The binder covered a largely helical surface of the TrpR-like protein YerC/YecD from Candidatus Curtissbacteria, where nonpolar side chains lay among charged and polar ones. The starting design was a 63-residue minibinder with three helices. All structures and binding effects described here were computed, and none was tested experimentally.

Target sequence: MPQVSRRKLPREIEEKIKASFYEAISVVKGDKESELFLRDLLTPTERVMIPKRLAIAILLSKGWTNSMICSRLNVTNSTVASVVRTFEASEGFKTVIDKLQKNEAWRSLWQDIESLLYRFSLPGRVFIEEGAIKHKLGLKKKTLA

Starting binder: SDSALLFFIKMFLKDLVIQNAKSPEQAKEALKELEETYNKFKRGEISFNEALKEFSKVLRKLQ

The binder's first helix ran across target Leu38, Pro51, Trp106 and Ile113. Its second helix met target Asp31 and Glu35, and its third followed the target from Asn103 to Leu116. Substitutions always refer to the binder, and each variant was compared with the current lead, initially the starting design.

## Variant 1

Swapped into the current lead, Ile9→Pro, Met11→Arg and Lys42→Gln were predicted to impair binding. In the first helix, position 9 left target Trp106 for Pro51, and position 11 lost its packing against target Arg47. In the second, a salt bridge to target Glu35 became a hydrogen bond. The binder also shifted on the target. Proline may have distorted the helix, but its effect was not tested separately.

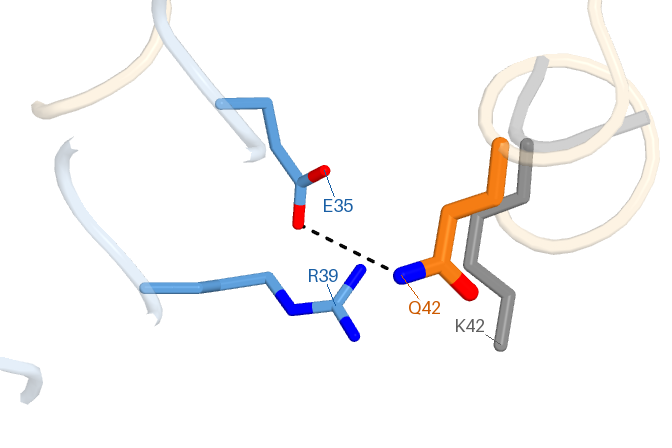
Lys42→Gln near target Glu35 and Arg39, with the old binder laid onto the new pose, the old side chain gray, the new one orange and target residues blue. The close-ups each come from a single predicted structure, whose polar contacts are dashed; some don't hold up in repeat predictions, and the text doesn't count them.

## Variant 2

With Leu16→His and Asn49→His engineered into the binder, the target was expected to find it a far looser partner. No reliable pose emerged. Leu16, in the first helix, had rested against target Ile113, Leu116 and Leu117, while Asn49, in the third, had hydrogen-bonded to target Asn103. A polar ring plausibly suited the greasy patch poorly, although either histidine could have been responsible.

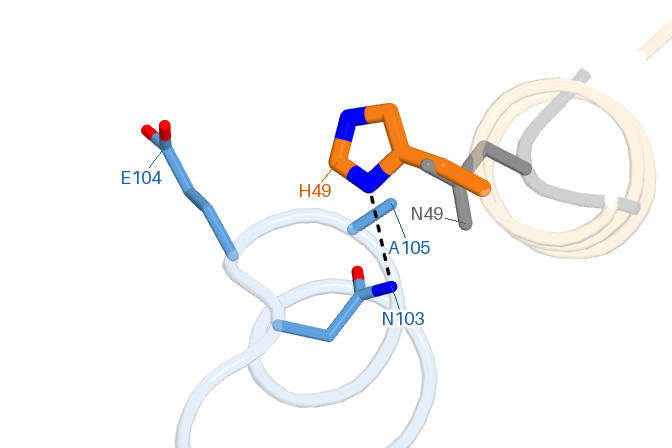
Asn49→His beside target Asn103, Glu104 and Ala105.

## Variant 3

The computed outcome for Ser3→Thr, Leu16→Phe and Leu52→Trp, relative to the current lead, was a large loss. The binder could not be placed with confidence. Ser3 had hydrogen-bonded to target Asp31 and Ser34, and Leu52, in the third helix, had lain against target Ala105 and Trp106. Both leucine replacements preserved hydrophobicity but added bulk, so crowding was a possible cause.

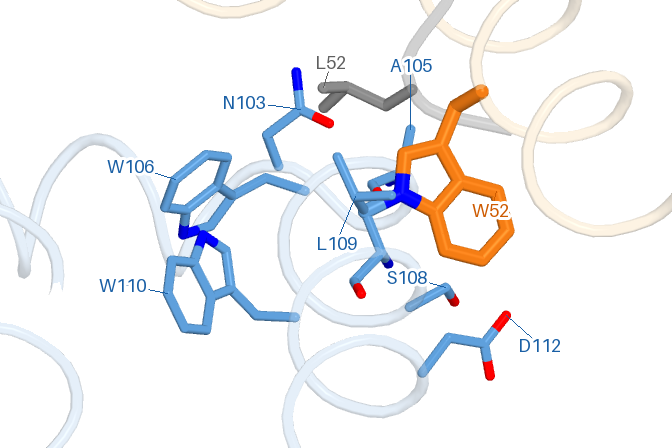
Leu52→Trp among target residues including Ala105, Trp106 and Leu109.

## Variant 4

Introduced alone, Phe8→His was predicted to weaken binding severely. This first-helix phenylalanine had contacted target Leu38, Leu42, Ile50 and Pro51, and the variant yielded no dependable pose. Histidine retained a flat ring but added polar nitrogens, which probably lacked hydrogen-bonding partners among these hydrocarbon side chains.

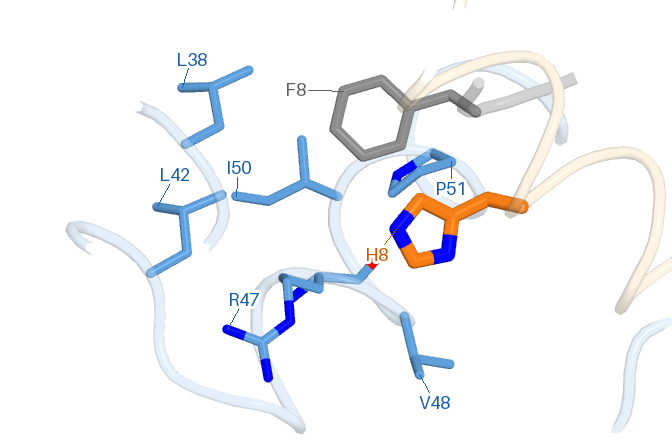
Phe8→His with nearby target residues including Leu38, Leu42, Ile50 and Pro51.

## Variant 5

A binder carrying Phe8→Arg, Phe41→Asn and Leu62→Trp was expected to hold the target much more loosely. Its placement was uncertain. Arginine brought a charge to the nonpolar site of Phe8, asparagine removed a second-helix ring that had leaned on target Asp31, and tryptophan enlarged a third-helix contact with target Leu116. The result agreed with position 8 disfavoring polarity, without isolating that effect.

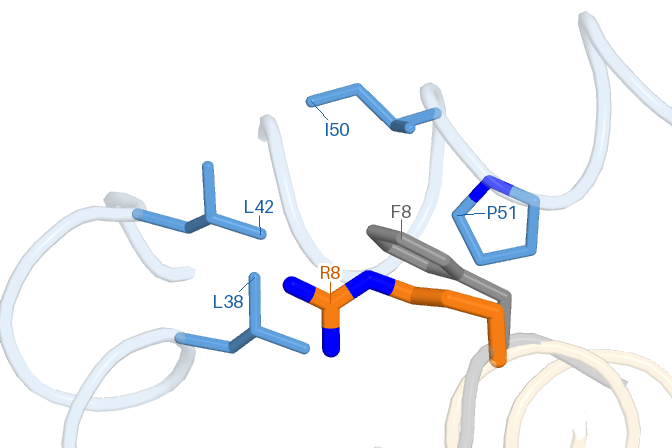
Phe8→Arg near target Leu38, Leu42, Ile50 and Pro51, with the variant laid onto the earlier design's pose.

## Variant 6

For Phe12→His, Phe41→Gln and Gln63→Leu, the modeled result was a steep loss against the current lead. No trustworthy binding mode was found. Phe12, midway along the first helix, had nestled among target Ala55, Leu73, Trp110 and Ile113, where histidine would likely be costly to bury. The accompanying substitutions removed the ring at position 41 and the terminal amide that had bonded to the backbone of target Asp112.

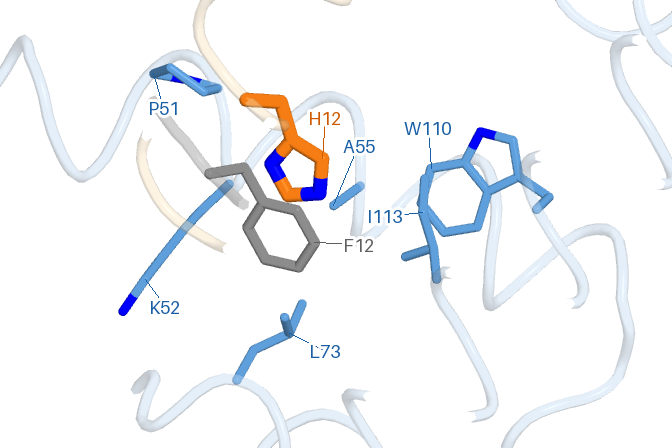
Phe12→His among target residues including Ala55, Leu73, Trp110 and Ile113.

## Variant 7

Placed in the current lead, Ile18→Leu, Leu52→Met and Gln63→Ile reduced predicted binding. Ile18, in the first helix, had only grazed target Leu139 and Leu144, and leucine made no stable contact. Met52 kept the old contacts and added target Leu109. Ile63 gave up the hydrogen bond to target Asp112 but engaged Leu116 and Arg119, while binder Arg60 lost its bond to target Ser108. The forfeited polar contacts may have outweighed the added packing.

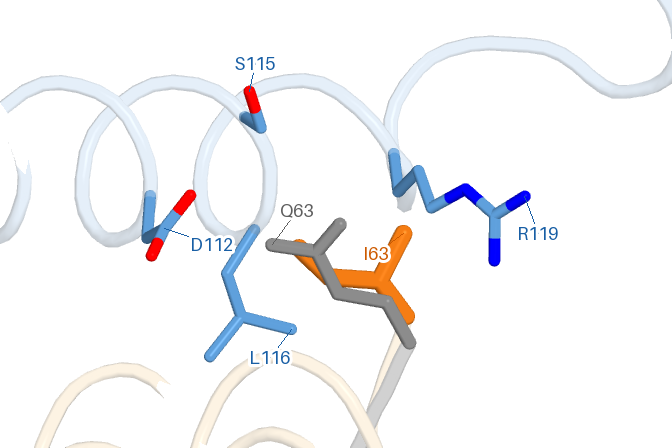
Gln63→Ile beside target Asp112, Ser115, Leu116 and Arg119.

## Variant 8

Given Ser3→Gly, Asp15→Gln and Ile18→Val, all in the first helix, the binder was expected to become a tighter partner. Gly3 lost the serine's hydrogen bonds. Gln15 exchanged a salt bridge with target Lys52 for a hydrogen bond to the backbone of target Val48, and both it and Val18 packed against target Leu144. Binder Pro24 also reached target Leu137. Closer engagement of the target's C-terminal region may have helped, though no single substitution could be credited. All were carried forward.

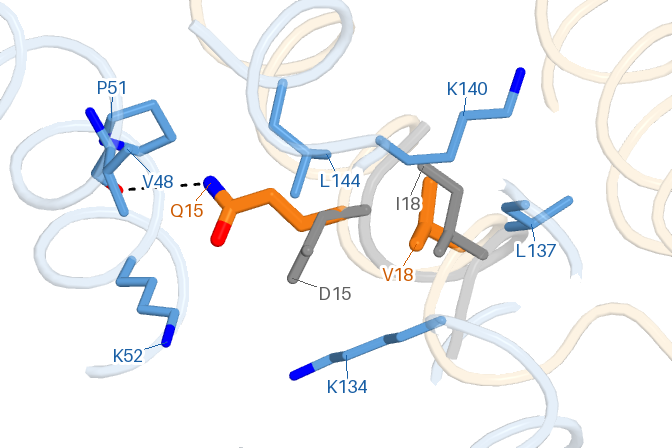
Ile18→Val and Asp15→Gln with target residues including Val48, Lys52, Leu137 and Leu144.

## Variant 9

The predicted outcome of Ser56→Asn and Leu62→Glu, both in the third helix, was a loss. Asn56 still bonded to target Asp112 and added Ser108, but lacked the serine's bond to the backbone of target Leu109. Glu62 abandoned target Leu116 and merely brushed Arg119. Binder Leu16, Leu59 and Arg60 also lost some packing, suggesting that the helices sat less snugly.

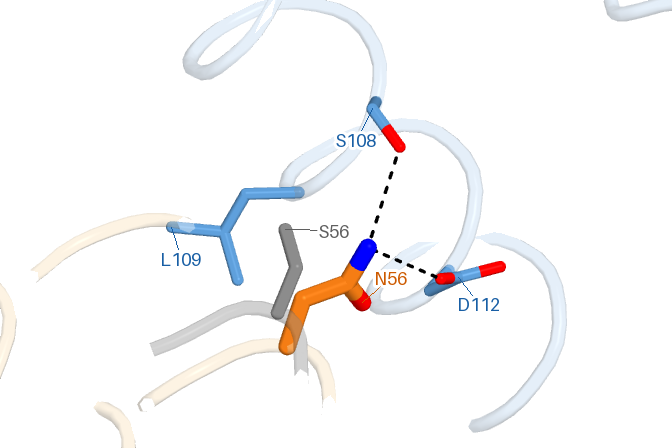
Ser56→Asn beside target Ser108, Leu109 and Asp112.

## Variant 10

Swapped in together, Phe8→Leu and Val18→Thr left predicted binding essentially unaltered. Leu8 touched target Leu54 in place of Leu42, Ile50 and Pro51. Thr18, similar to valine in shape but bearing a hydroxyl, lost the contact with target Leu144, and binder Pro24 parted from target Leu137. The substitutions were either both neutral or offsetting, and the lead was unchanged.

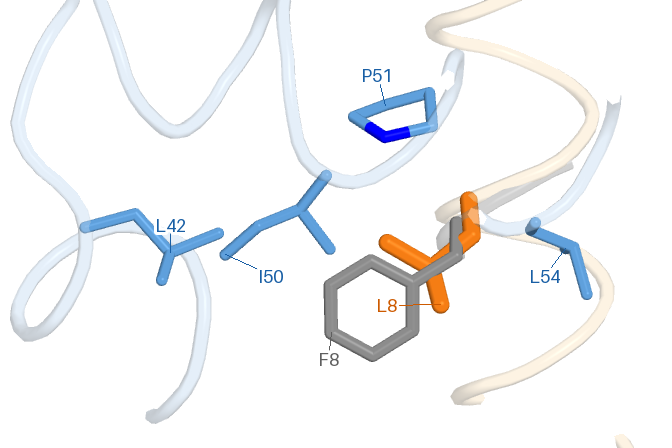
Phe8→Leu near target Leu42, Ile50, Pro51 and Leu54.

## Variant 11

With only Phe8→Leu engineered into the current lead, the target was expected to find the binder a tighter partner. Leu8 again settled against target Leu54, while binder Phe12 gained target Lys52 and lost Ile113. A smaller, still nonpolar side chain may have let the helix seat better. Comparison with the preceding variant implied that Val18→Thr had canceled this benefit. Leu8 was retained.

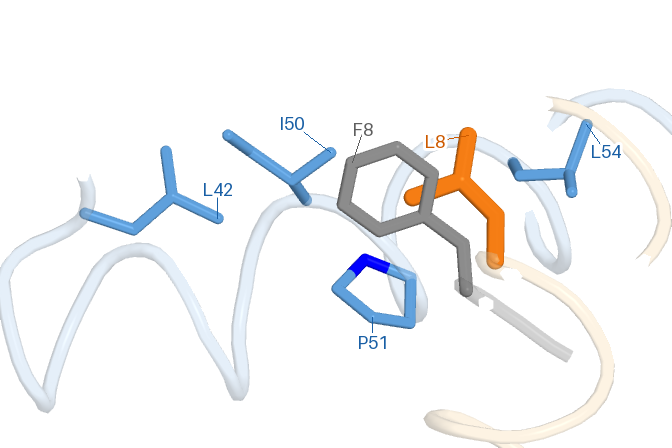
Phe8→Leu on its own, with target Leu42, Ile50, Pro51 and Leu54.

## Variant 12

With the current lead as reference, Leu5→Ala, Leu8→Gly and Lys42→Glu produced a large computed loss. Ala5, early in the first helix, no longer reached target Leu54, Leu100 or Trp106, and Gly8 scarcely met target Pro51. Glu42 replaced the salt bridge to target Glu35 with a nearby like charge, and the binder moved. Lost hydrophobic packing, glycine's weak helix propensity and repulsion were all possible causes.

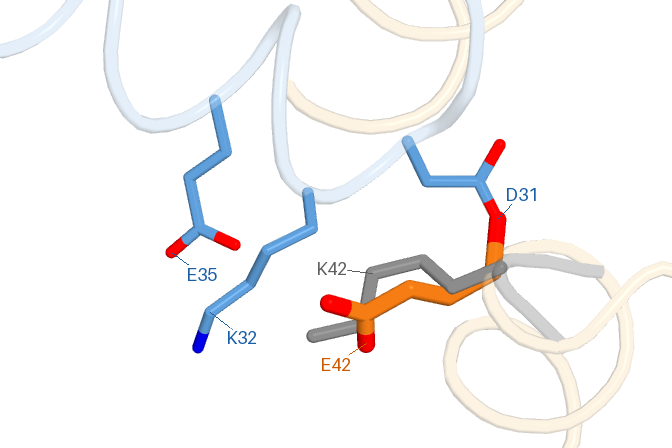
Lys42→Glu near target Asp31, Lys32 and Glu35, with the old binder laid onto the new pose.

## Variant 13

Added to the current lead, Phe7→Trp and Asn20→Pro were predicted to boost binding. Phe7 had made no persistent contact in that lead, whereas the larger tryptophan spanned target Glu35, Leu38, Arg39 and Leu42. Pro20, in the loop after the first helix, kept target Leu116 and added Phe120. Binder Lys10 lost a salt bridge to target Glu35, but broader packing and perhaps a stiffer loop appeared to compensate. The substitutions were kept as a pair, their separate contributions unknown.

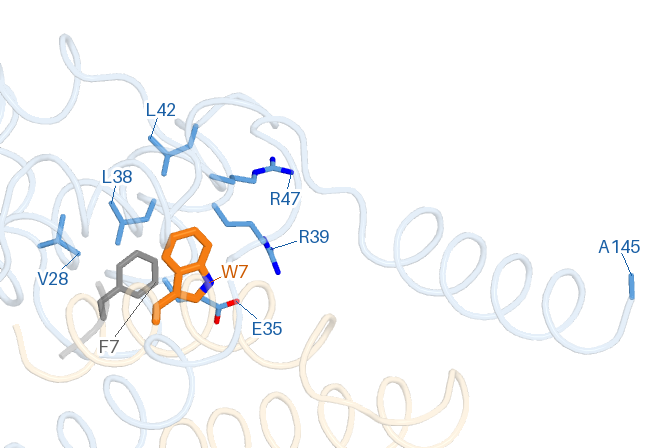
Phe7→Trp among target residues including Glu35, Leu38, Arg39 and Leu42.

## Variant 14

If Leu8→Ile and Phe41→Tyr were built into the binder, the target was expected to find it an equivalent partner. Ile8 preserved the contacts with target Pro51 and Leu54, consistent with a site that accepted either aliphatic shape. Tyr41 added a hydrogen bond to target Asp31, which may only have replaced bonds to water. Neither substitution was adopted.

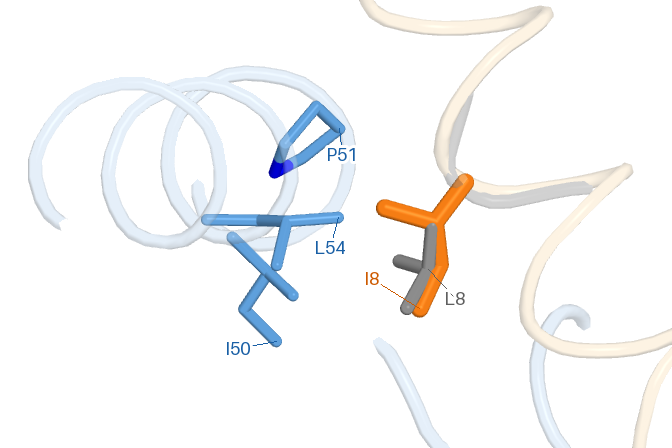
Leu8→Ile beside target Ile50, Pro51 and Leu54.

## Variant 15

The modeled outcome for Leu52→Ile was a wash. Isoleucine maintained the packing on target Ala105 and Trp106 and picked up Leu109, which binder Phe55 relinquished. Contact thus seemed to be redistributed along the third helix with no net benefit, and leucine stayed.

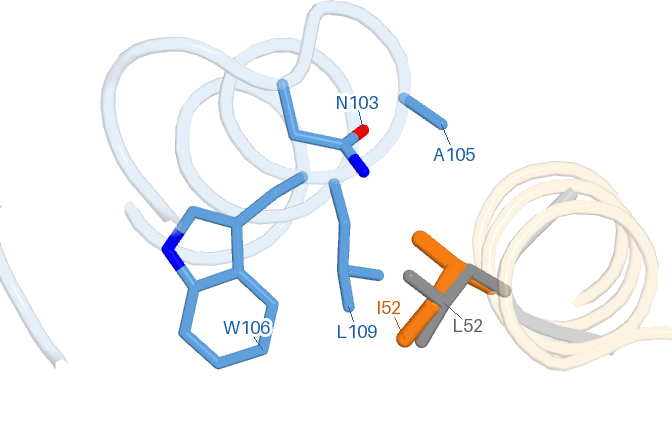
Leu52→Ile beside target Asn103, Ala105, Trp106 and Leu109.

## Variant 16

Swapped into the current lead alone, Lys42→Glu did not appreciably alter predicted binding. Packing on target Lys32 persisted, while the salt bridge to target Glu35 gave way to a like-charge pairing. Solvent may have screened these charges. Although the lead had since changed, this pointed to the leucine replacements as the likelier source of the loss in variant 12. Lys42 remained in place.

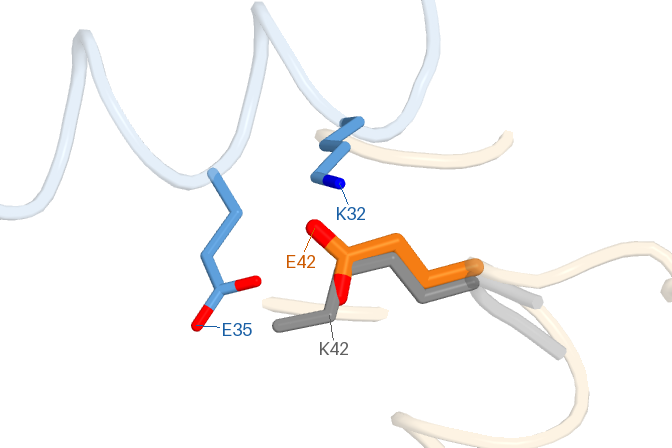
Lys42→Glu beside target Lys32 and Glu35.

## Variant 17

Fitted with Ile9→Tyr and Tyr38→Met, the binder was expected to be a far weaker partner. No convincing pose was obtained. Ile9 had sat against target Trp106 and Trp110, and Tyr38, in the second helix, against target Glu35. Tyrosine may have been too large or polar beside the tryptophans, but the loss of the ring at position 38 could also have mattered.

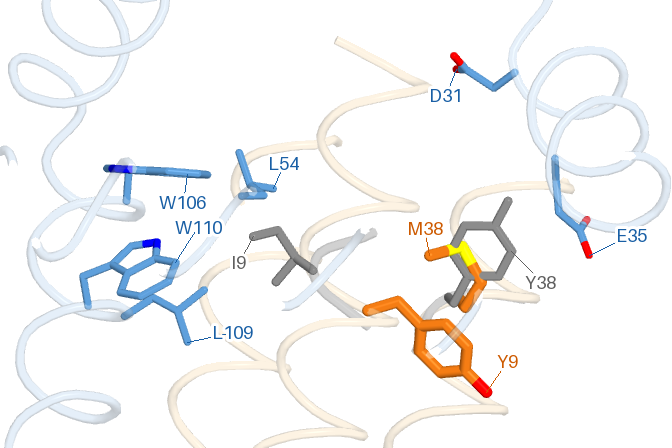
Ile9→Tyr and Tyr38→Met near target residues including Glu35, Trp106 and Trp110, with the variant laid onto the earlier design's pose.

## Final design and target preferences

The best design was variant 13, which combined Ser3→Gly, Phe7→Trp, Phe8→Leu, Asp15→Gln, Ile18→Val and Asn20→Pro. Its interface was modeled with confidence, and its predicted binding far exceeded that of the starting design.

Final binder: SDGALLWLIKMFLKQLVVQPAKSPEQAKEALKELEETYNKFKRGEISFNEALKEFSKVLRKLQ

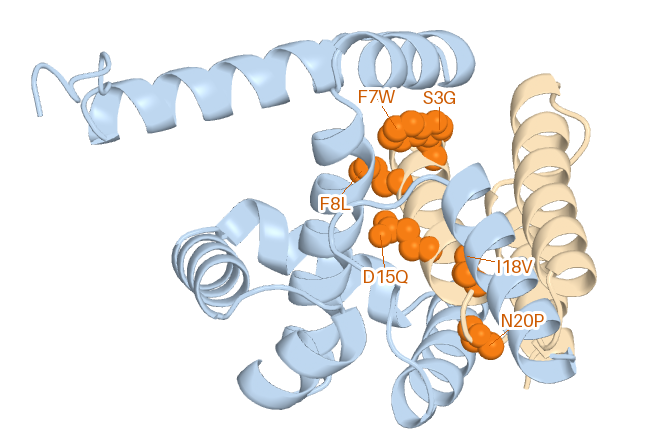
The final complex, with the target pale blue, the binder pale orange and side chains that differ from the start shown as orange spheres.

The predictions favored a hydrophobic face on the binder's first helix. Leu5, Ile9, Phe12 and Leu16 covered the target surface around Trp106, Trp110, Ile113 and Leu116, and every variant altering one of them fared worse, although always with other substitutions present. The clearest preference was at position 8, for a medium-sized aliphatic side chain facing target Pro51 and Leu54. Valine was favored over threonine at position 18, which in the final model met target Pro123, Phe127 and Ala132. A large aromatic at position 7, a neutral amide at 15 and proline at 20 were supported only as parts of combinations.

On the third helix, the models favored keeping leucine or isoleucine at position 52 and the polar contacts of Ser56, Arg60 and Gln63 around target Asp112, though these polar residues were not tested individually. The charge at binder position 42 mattered little. The changes to avoid, by these predictions, were histidine at position 8 and, more tentatively, other polar or charged groups on the hydrophobic face, added bulk at positions 9, 16 and 52, and proline or glycine at positions 9 and 8, respectively, within the first helix.